Client: My target is tubulin-specific chaperone A from the obscura group: MQDPRKNDLKKLTNAISFLQKRKESHEQELLFEENQLKRILAVQDAAHKKIEQMAKMQDLQWLLSQDRHELNKLMETLKTFLDMNQDMQDTGFYKAATIYIDEHCNESELKAPQLPQ

The starting design is a 94-residue minibinder: MKEKVEKELKEIFLEIRRAFEKLAEIMASGDEDTINELKQGAKTLKKFIKRLEELLKDGKLSEDTKELIEKMIKYLKDVLELVKEKIKKKKKKK

A model of the two together, with the target as the first chain:
């Protein structure tokens, strides 16, 4: 049976998975550049290198902000899709999407510890 | 709305990136006649900090956007301190 909703759900979850991997790649790059900055801060007379490193970190912070924004949009679309298509709940794609939302909903909004600010 | 704030942030971040690149070039050059350029850079960095601090007062920002702006303000303040220290060193070598 060729239910077009199964293809739509598959495309949506694939796009979310791609964005999640892209976000994780940018997070790993930012961690690397942050560690490089710590090494450069210990070096005498390296102000130009410190500024260049901060420019790279600025770029990554912007990319991460865009990754989170796009991921949030697709996650809201997925939630709406599942709410409007509950008759698909016995399919493997529907069950996997539900599990994915449950595992990633809070992480997309919370990246740092939320202890007293 | 949110699209207007995002466009404004993108434009500000591009201007900041250009200012960082220019200041890095100035600091790498070793040219003794750069004090006025460094002072102008410091004024520009202070303007970006004030623009971003004003955006933080907007109560409609998402938490992700607030965090991004706060991180950028920290980078700007760090670079501003590097510029101030360089200006002090150039004055003392006179």
């Amino acid at each position: 049976m060729q239910d077009p909703r199964k293809n739509d759900l598959k495309k949506l979850t694939n796009a979310i998975s791609f964005l999640q991997k892209r976000k994780e790649s940018h997070e790993q790059e930012l961690l690397f550049e942050e560690n490089q900055l710590k090494r450069i801060l210990a070096v005498q007379d390296a102000a130009h290198k410190k500024i260049e490193q901060m420019a790279k970190m600025q770029d990554l912070q912007w990319l991460l902000s865009q990754d989170r924004h796009e991921l949030n949009k697709l996650m809201e679309t997925l939630k709406t899709f599942l709410d409007m298509n509950q008759d698909m709940q016995d399919t493997g794609f529907y069950k996997a999407a539900t599990i994915y939302i449950d595992e990633h909903c809070n992480e997309s909004e919370l990246k740092a510890p939320q202890l007293p600010q | 709305m949110k699209e207007k704030v995002e466009k404004e942030l993108k434009e500000i971040f591009l201007e900041i990136r250009r200012a960082f690149e220019k200041l890095a070039e100035i600091m790498a050059s070793g040219d003794e006649d750069t004090i006025n350029e460094l002072k102008q850079g410091a004024k520009t960095l202070k303007k970006f900090i004030k623009r971003l601090e004003e955006l933080l007062k907007d109560g409609k920002l998402s938490e992700d956007t607030k965090e991004l702006i706060e991180k950028m303000i920290k980078y700007l303040k760090d670079v501003l301190e590097l510029v101030k220290e360089k200006i002090k060193k150039k004055k003392k070598k006179k």

How does it sit?

Consultant: Its helices 1 and 3 lie against a helical face of the target. From helix 1, F20 rests on target I51, M54 and A55, while R17 forms a salt bridge with target D59. From helix 3, L68 covers target Q61, W62 and S65. All structures and binding effects here are calculated, and only experiments could confirm them.

Client: Does changing binder F to Y at position 20, L to G at 68 and V to T at 79 loosen the hold?

Consultant: Yes, the predicted hold is weaker. Y20 trades target I51 for Q58, and T79 only grazes target I51 and M54. G68 has no side chain to cover target W62 and S65, so lost packing may be responsible.

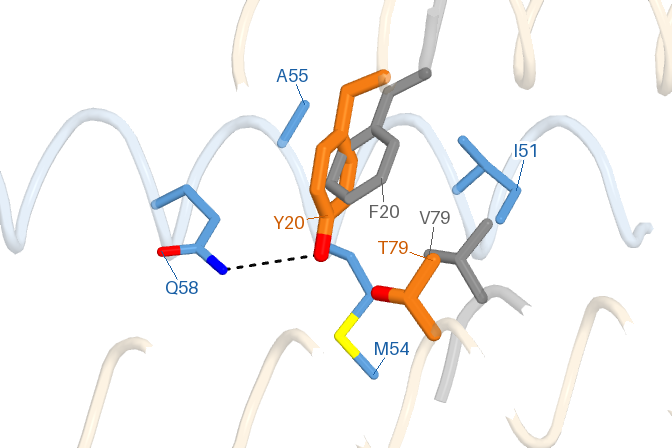
F to Y at 20 and V to T at 79, old side chains gray and new orange, with target I51, M54, A55 and Q58 in blue. In every panel, a dashed line is a polar contact in that particular model; only those that persist from model to model count as bonds in the text.

Client: Imagine the running best with I to V at position 16, M to R at 72 and V to L at 79. How would affinity compare?

Consultant: Predicted affinity is far lower. I16 and M72 originally meet target Q58, and V79 target I51. No reliable pose emerges, leaving the cause uncertain.

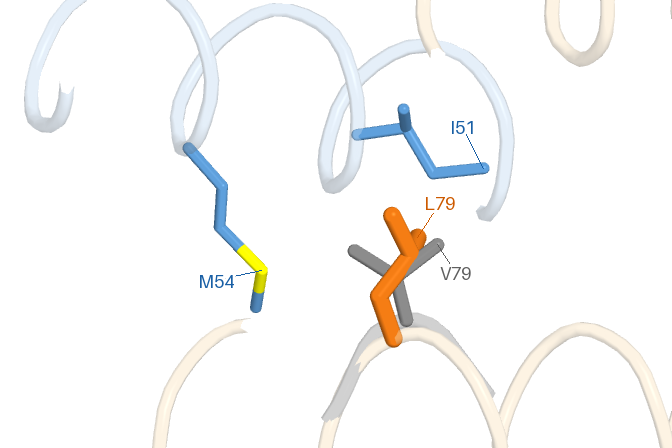
V to L at 79, overlaid on the earlier pose, near target I51 and M54.

Client: Should D to L at position 64 and L to F at 82 go into affinity maturation?

Consultant: No, they are predicted to undermine binding severely. Beforehand, D64 skims target R68 and N72, and L82 leans on target K50. The variant cannot be placed confidently, so its contacts explain nothing.

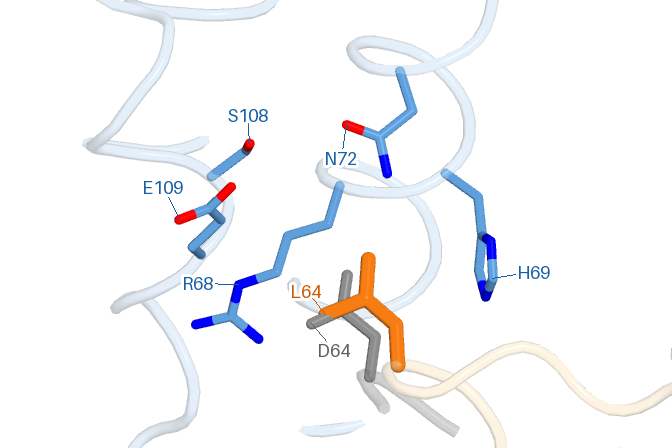
D to L at 64, with target R68, H69 and N72.

Client: Do E to T at position 6, F to I at 13 and R to F at 17 reduce the hold?

Consultant: Yes, the modelled hold drops sharply, with no dependable pose. Phenylalanine cannot replace R17's salt bridge to target D59, though disturbing E6 at target Q66 or F13 at target W62 could also matter.

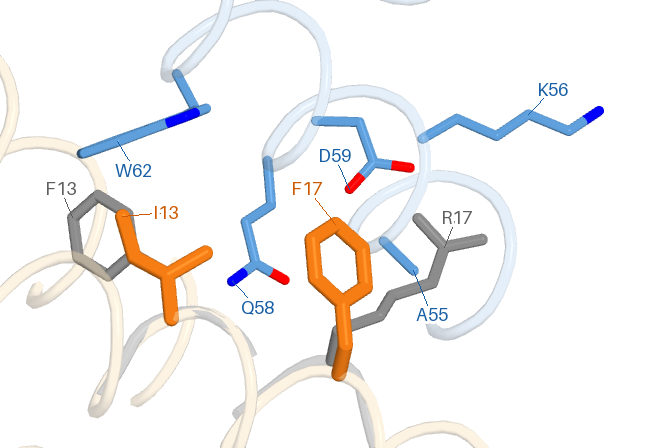
R to F at 17 and F to I at 13, overlaid on the earlier pose, near target A55, D59 and W62.

Client: How would affinity compare with E to D at position 6 and L to R at 68?

Consultant: It is computed to be much lower, and the placement is uncertain. Aspartate shortens the side chain that reaches target Q66, and charged arginine may poorly replace leucine against target W62.

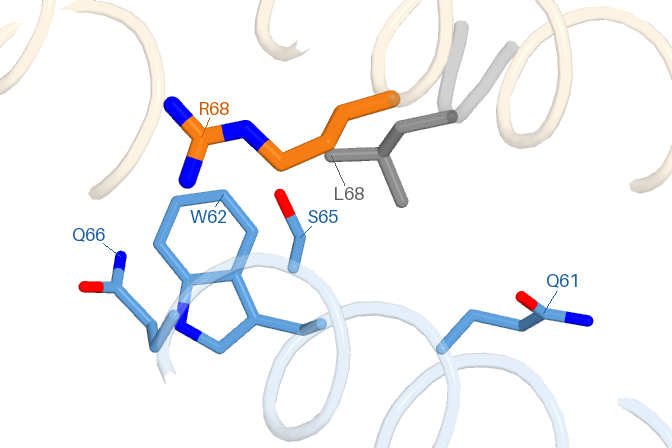
L to R at 68, with target Q61, W62 and S65.

Client: Are K to R at position 10 and L to W at 82 worth carrying forward?

Consultant: No, predicted binding weakens, and the binder sits differently. Position 10 leaves target W62 for a salt bridge with target E33, but also nears the like charge of target K56. Position 82 moves from target K50 to S17, F18 and K21.

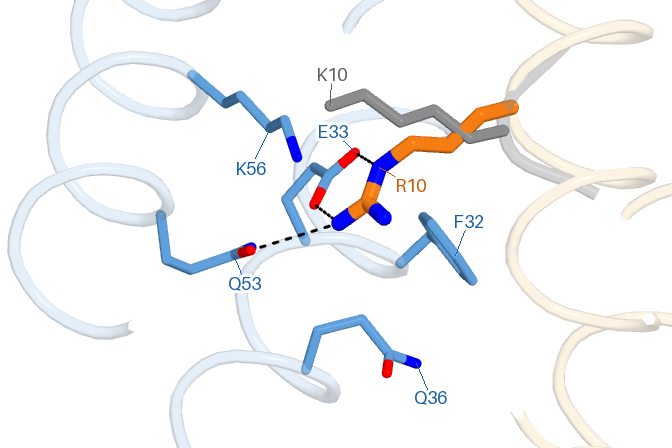
K to R at 10, with the old binder overlaid on the new pose, near target F32, E33, Q53 and K56.

Client: Is the hold reduced by R to M at position 17, Y to E at 75 and L to A at 82?

Consultant: Yes, greatly, in the prediction. M17 touches target A55 but loses the bridge to D59. E75 still hydrogen-bonds target Q61 but leaves M57, and A82 falls short of target K50. These losses plausibly add up.

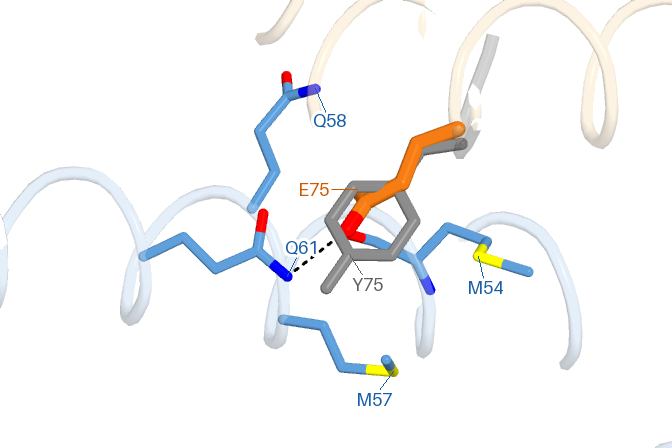
Y to E at 75, with target M54, M57, Q58 and Q61.

Client: Suppose the only differences are I to R at position 16 and M to K at 72. Where does affinity land?

Consultant: Far below the running best, as modelled, with no trustworthy pose. Both original side chains are hydrophobic and lie against target Q58, so putting like charges there may disrupt packing.

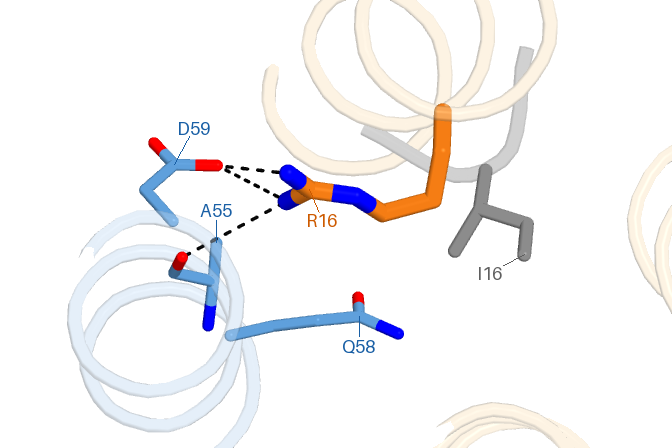
I to R at 16, with target A55, Q58 and D59.

Client: Should E to R at position 6 and F to R at 13 enter maturation?

Consultant: Yes, they boost predicted binding, and this becomes the running best. R6 keeps a hydrogen bond to target Q66, bonds to S65 too and rests on H69. R13 stays on target W62 and adds a salt bridge to D59, while binder E3 pairs with target K73. Longer reach and complementary charge probably help, but this step isolates neither substitution.

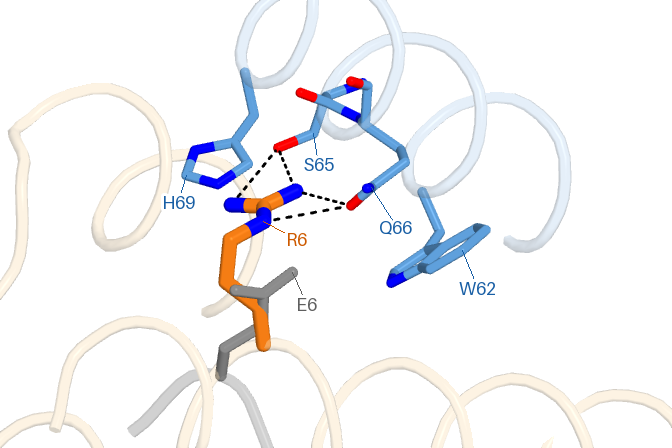
E to R at 6, with target W62, S65, Q66 and H69.

Client: Do R to Y at position 17 and A to Y at both 24 and 28 weaken the grip?

Consultant: Yes, the computed grip weakens. Y24 and Y28 remain on target H48, but Y17 meets target D59 without a salt bridge. The missing charge is a likely contributor.

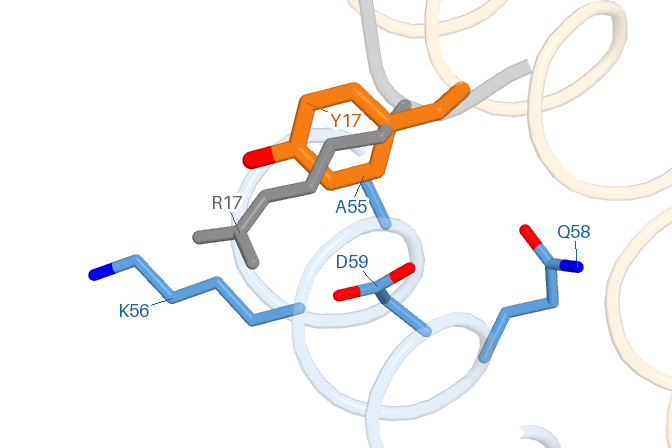
R to Y at 17, with target A55, K56 and D59.

Client: Picture R to G at position 13, R to K at 17 and Y to N at 75. How does affinity compare?

Consultant: Predicted affinity is roughly unchanged, so the running best stays. G13 gives up its bridge to target D59, but K17 maintains one. N75 packs less widely yet hydrogen-bonds target Q61. Large side chains at 13 and 75 seem dispensable here.

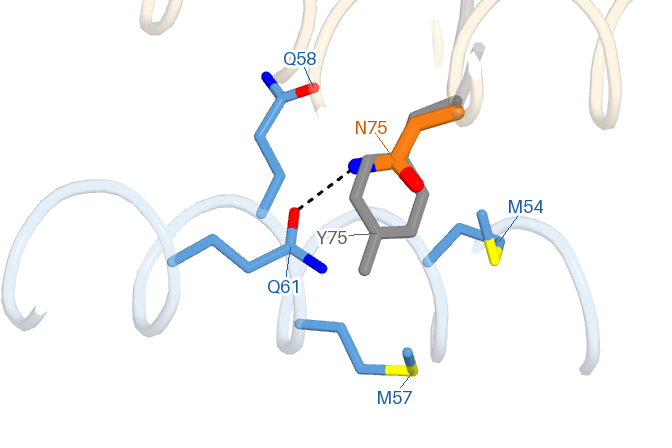
Y to N at 75, with target M54, M57, Q58 and Q61.

Client: Do F to V at position 20 and V to W at 79 belong in maturation?

Consultant: No, modelled binding suffers badly. V20 retains only target I51, while W79 spreads across target I51, M54, A55 and Q58. Bulk from helix 3 apparently cannot stand in for F20, and may crowd the patch.

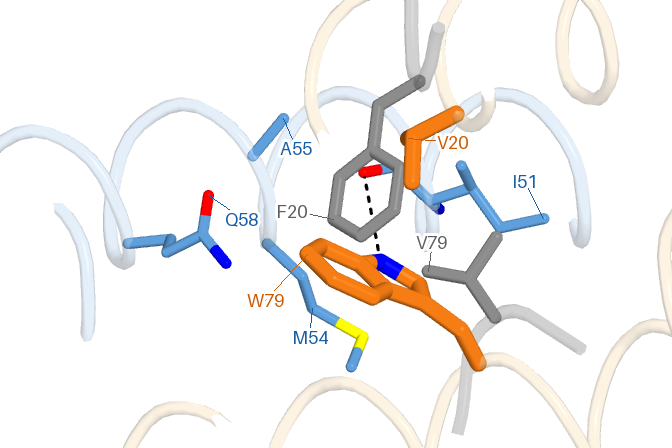
V to W at 79 and F to V at 20, with target I51, M54, A55 and Q58.

Client: Do R to H at position 13 and A to N at 28 lessen the hold?

Consultant: No, the expected hold is about the same, and neither is adopted. H13 replaces the salt bridge to target D59 with a hydrogen bond, and N28 hydrogen-bonds target H48. Both sites appear to accept polar alternatives.

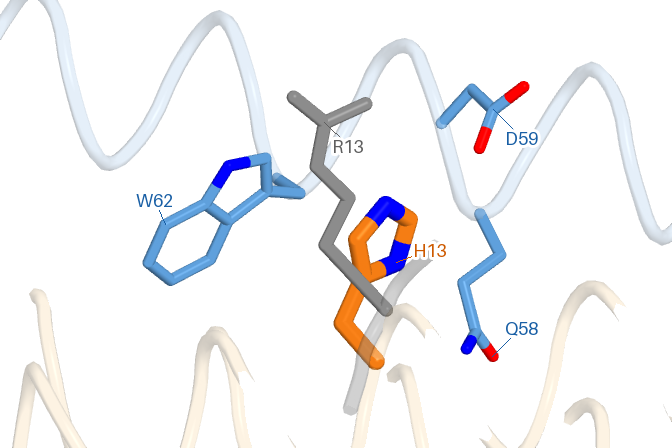
R to H at 13, with target Q58, D59 and W62.

Client: What affinity would a version with R to K at position 17 and A to H at 28 have?

Consultant: Comparable, by prediction, so the running best stands. H28 adds a hydrogen bond to target H48. K17 preserves the bridge to target D59, suggesting that charge matters more than arginine's shape.

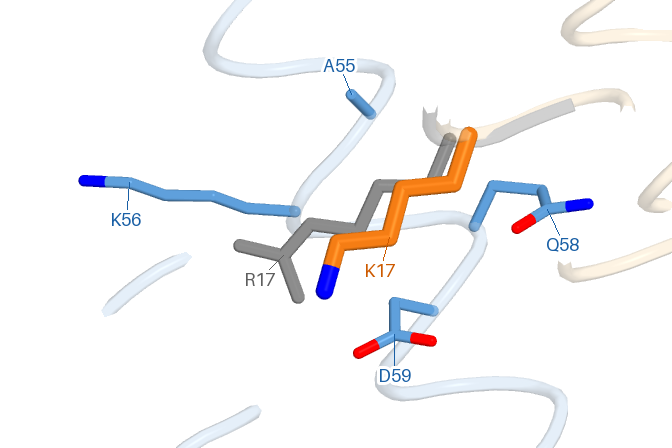
R to K at 17, with target A55, K56 and D59.

Client: Should maturation include L to F at position 9, R to A at 13 and L to E at 82?

Consultant: No, computed binding falls steeply, and no credible pose remains. A13 cannot bridge to target D59, but glycine is tolerated there in an earlier step. Suspicion therefore falls more on F9, near target W62, or E82, replacing the leucine on target K50.

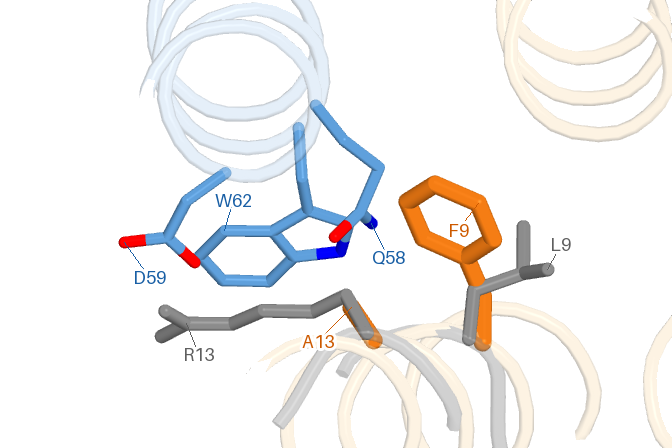
R to A at 13 and L to F at 9, overlaid on the earlier pose, near target Q58, D59 and W62.

Client: Does the hold slacken with F to L at position 20, K to R at 71 and V to A at 79?

Consultant: No, the predicted hold is similar, and the running best remains. L20 still covers target I51 and A55, and R71 stays on target Q61. A79 makes little contact, but binder L82 now reaches target M54, perhaps compensating.

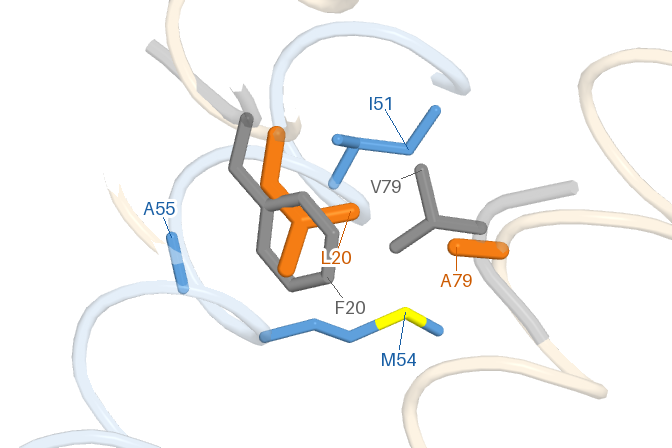
F to L at 20 and V to A at 79, with target I51, M54 and A55.

Client: Imagine L to Y at position 9 and K to Y at 10. What happens to affinity?

Consultant: Modelled affinity hardly moves, so neither is kept. Both rings lie against target W62, but binder I16 loses target Q58 and binder F20 loses target M54, possibly cancelling any gain.

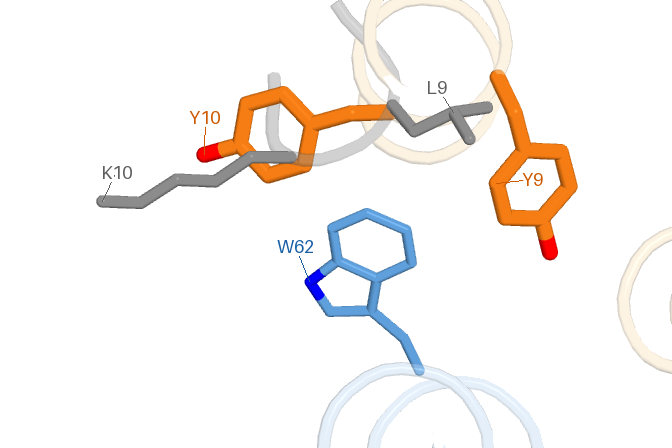
K to Y at 10 and L to Y at 9, with target W62.

Client: Should A to K at position 28, L to F at 68 and D to F at 78 go into maturation?

Consultant: Yes, predicted binding improves, making this the running best. K28 stays on target H48, and F68 on target Q61, W62 and S65. F78 extends beyond target M54 to L41 and K50. Replacing an acid with a ring plausibly suits that largely nonpolar patch, although the credit cannot be separated.

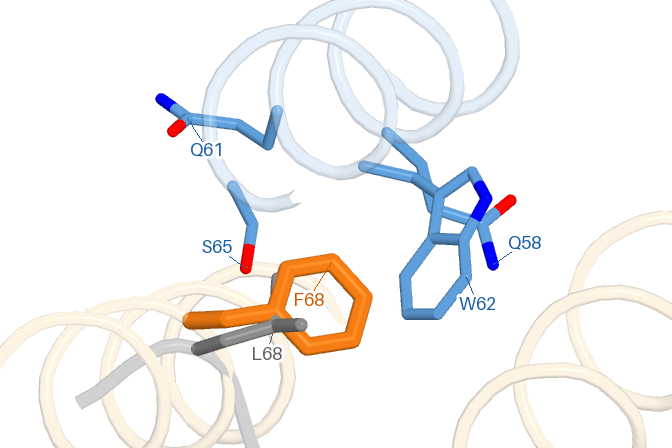
L to F at 68, with target Q58, Q61, W62 and S65.

Client: Which design is best overall?

Consultant: The predictions favor the one carrying R6, R13, K28, F68 and F78: MKEKVRKELKEIRLEIRRAFEKLAEIMKSGDEDTINELKQGAKTLKKFIKRLEELLKDGKLSEDTKEFIEKMIKYLKFVLELVKEKIKKKKKKK

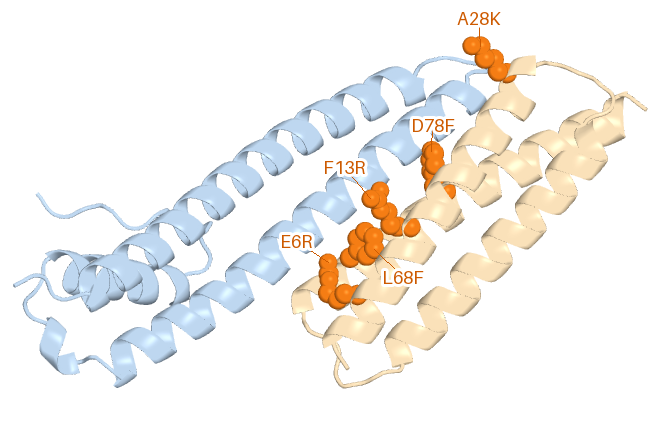
The final complex, target pale blue and binder pale orange, with side chains that differ from the start as orange spheres.

Client: What does this target want from a binder?

Consultant: The predictions favor hydrophobic packing supported by charge pairing, though grouped substitutions make each preference an inference. On the binder, that means phenylalanine or leucine at 20 against target I51 and at 68 against target W62, phenylalanine at 78 and something small at 79 near target M54, and leucine at 82 on target K50.

They also favor a positive charge at binder 17 for target D59, and arginine at binder 6 for target S65 and Q66. Binder positions 13 and 28 are more permissive. Avoid charges at binder 16 and 72, glycine or arginine at 68, an uncharged 17, replacing L82, or shrinking 20 while enlarging 79.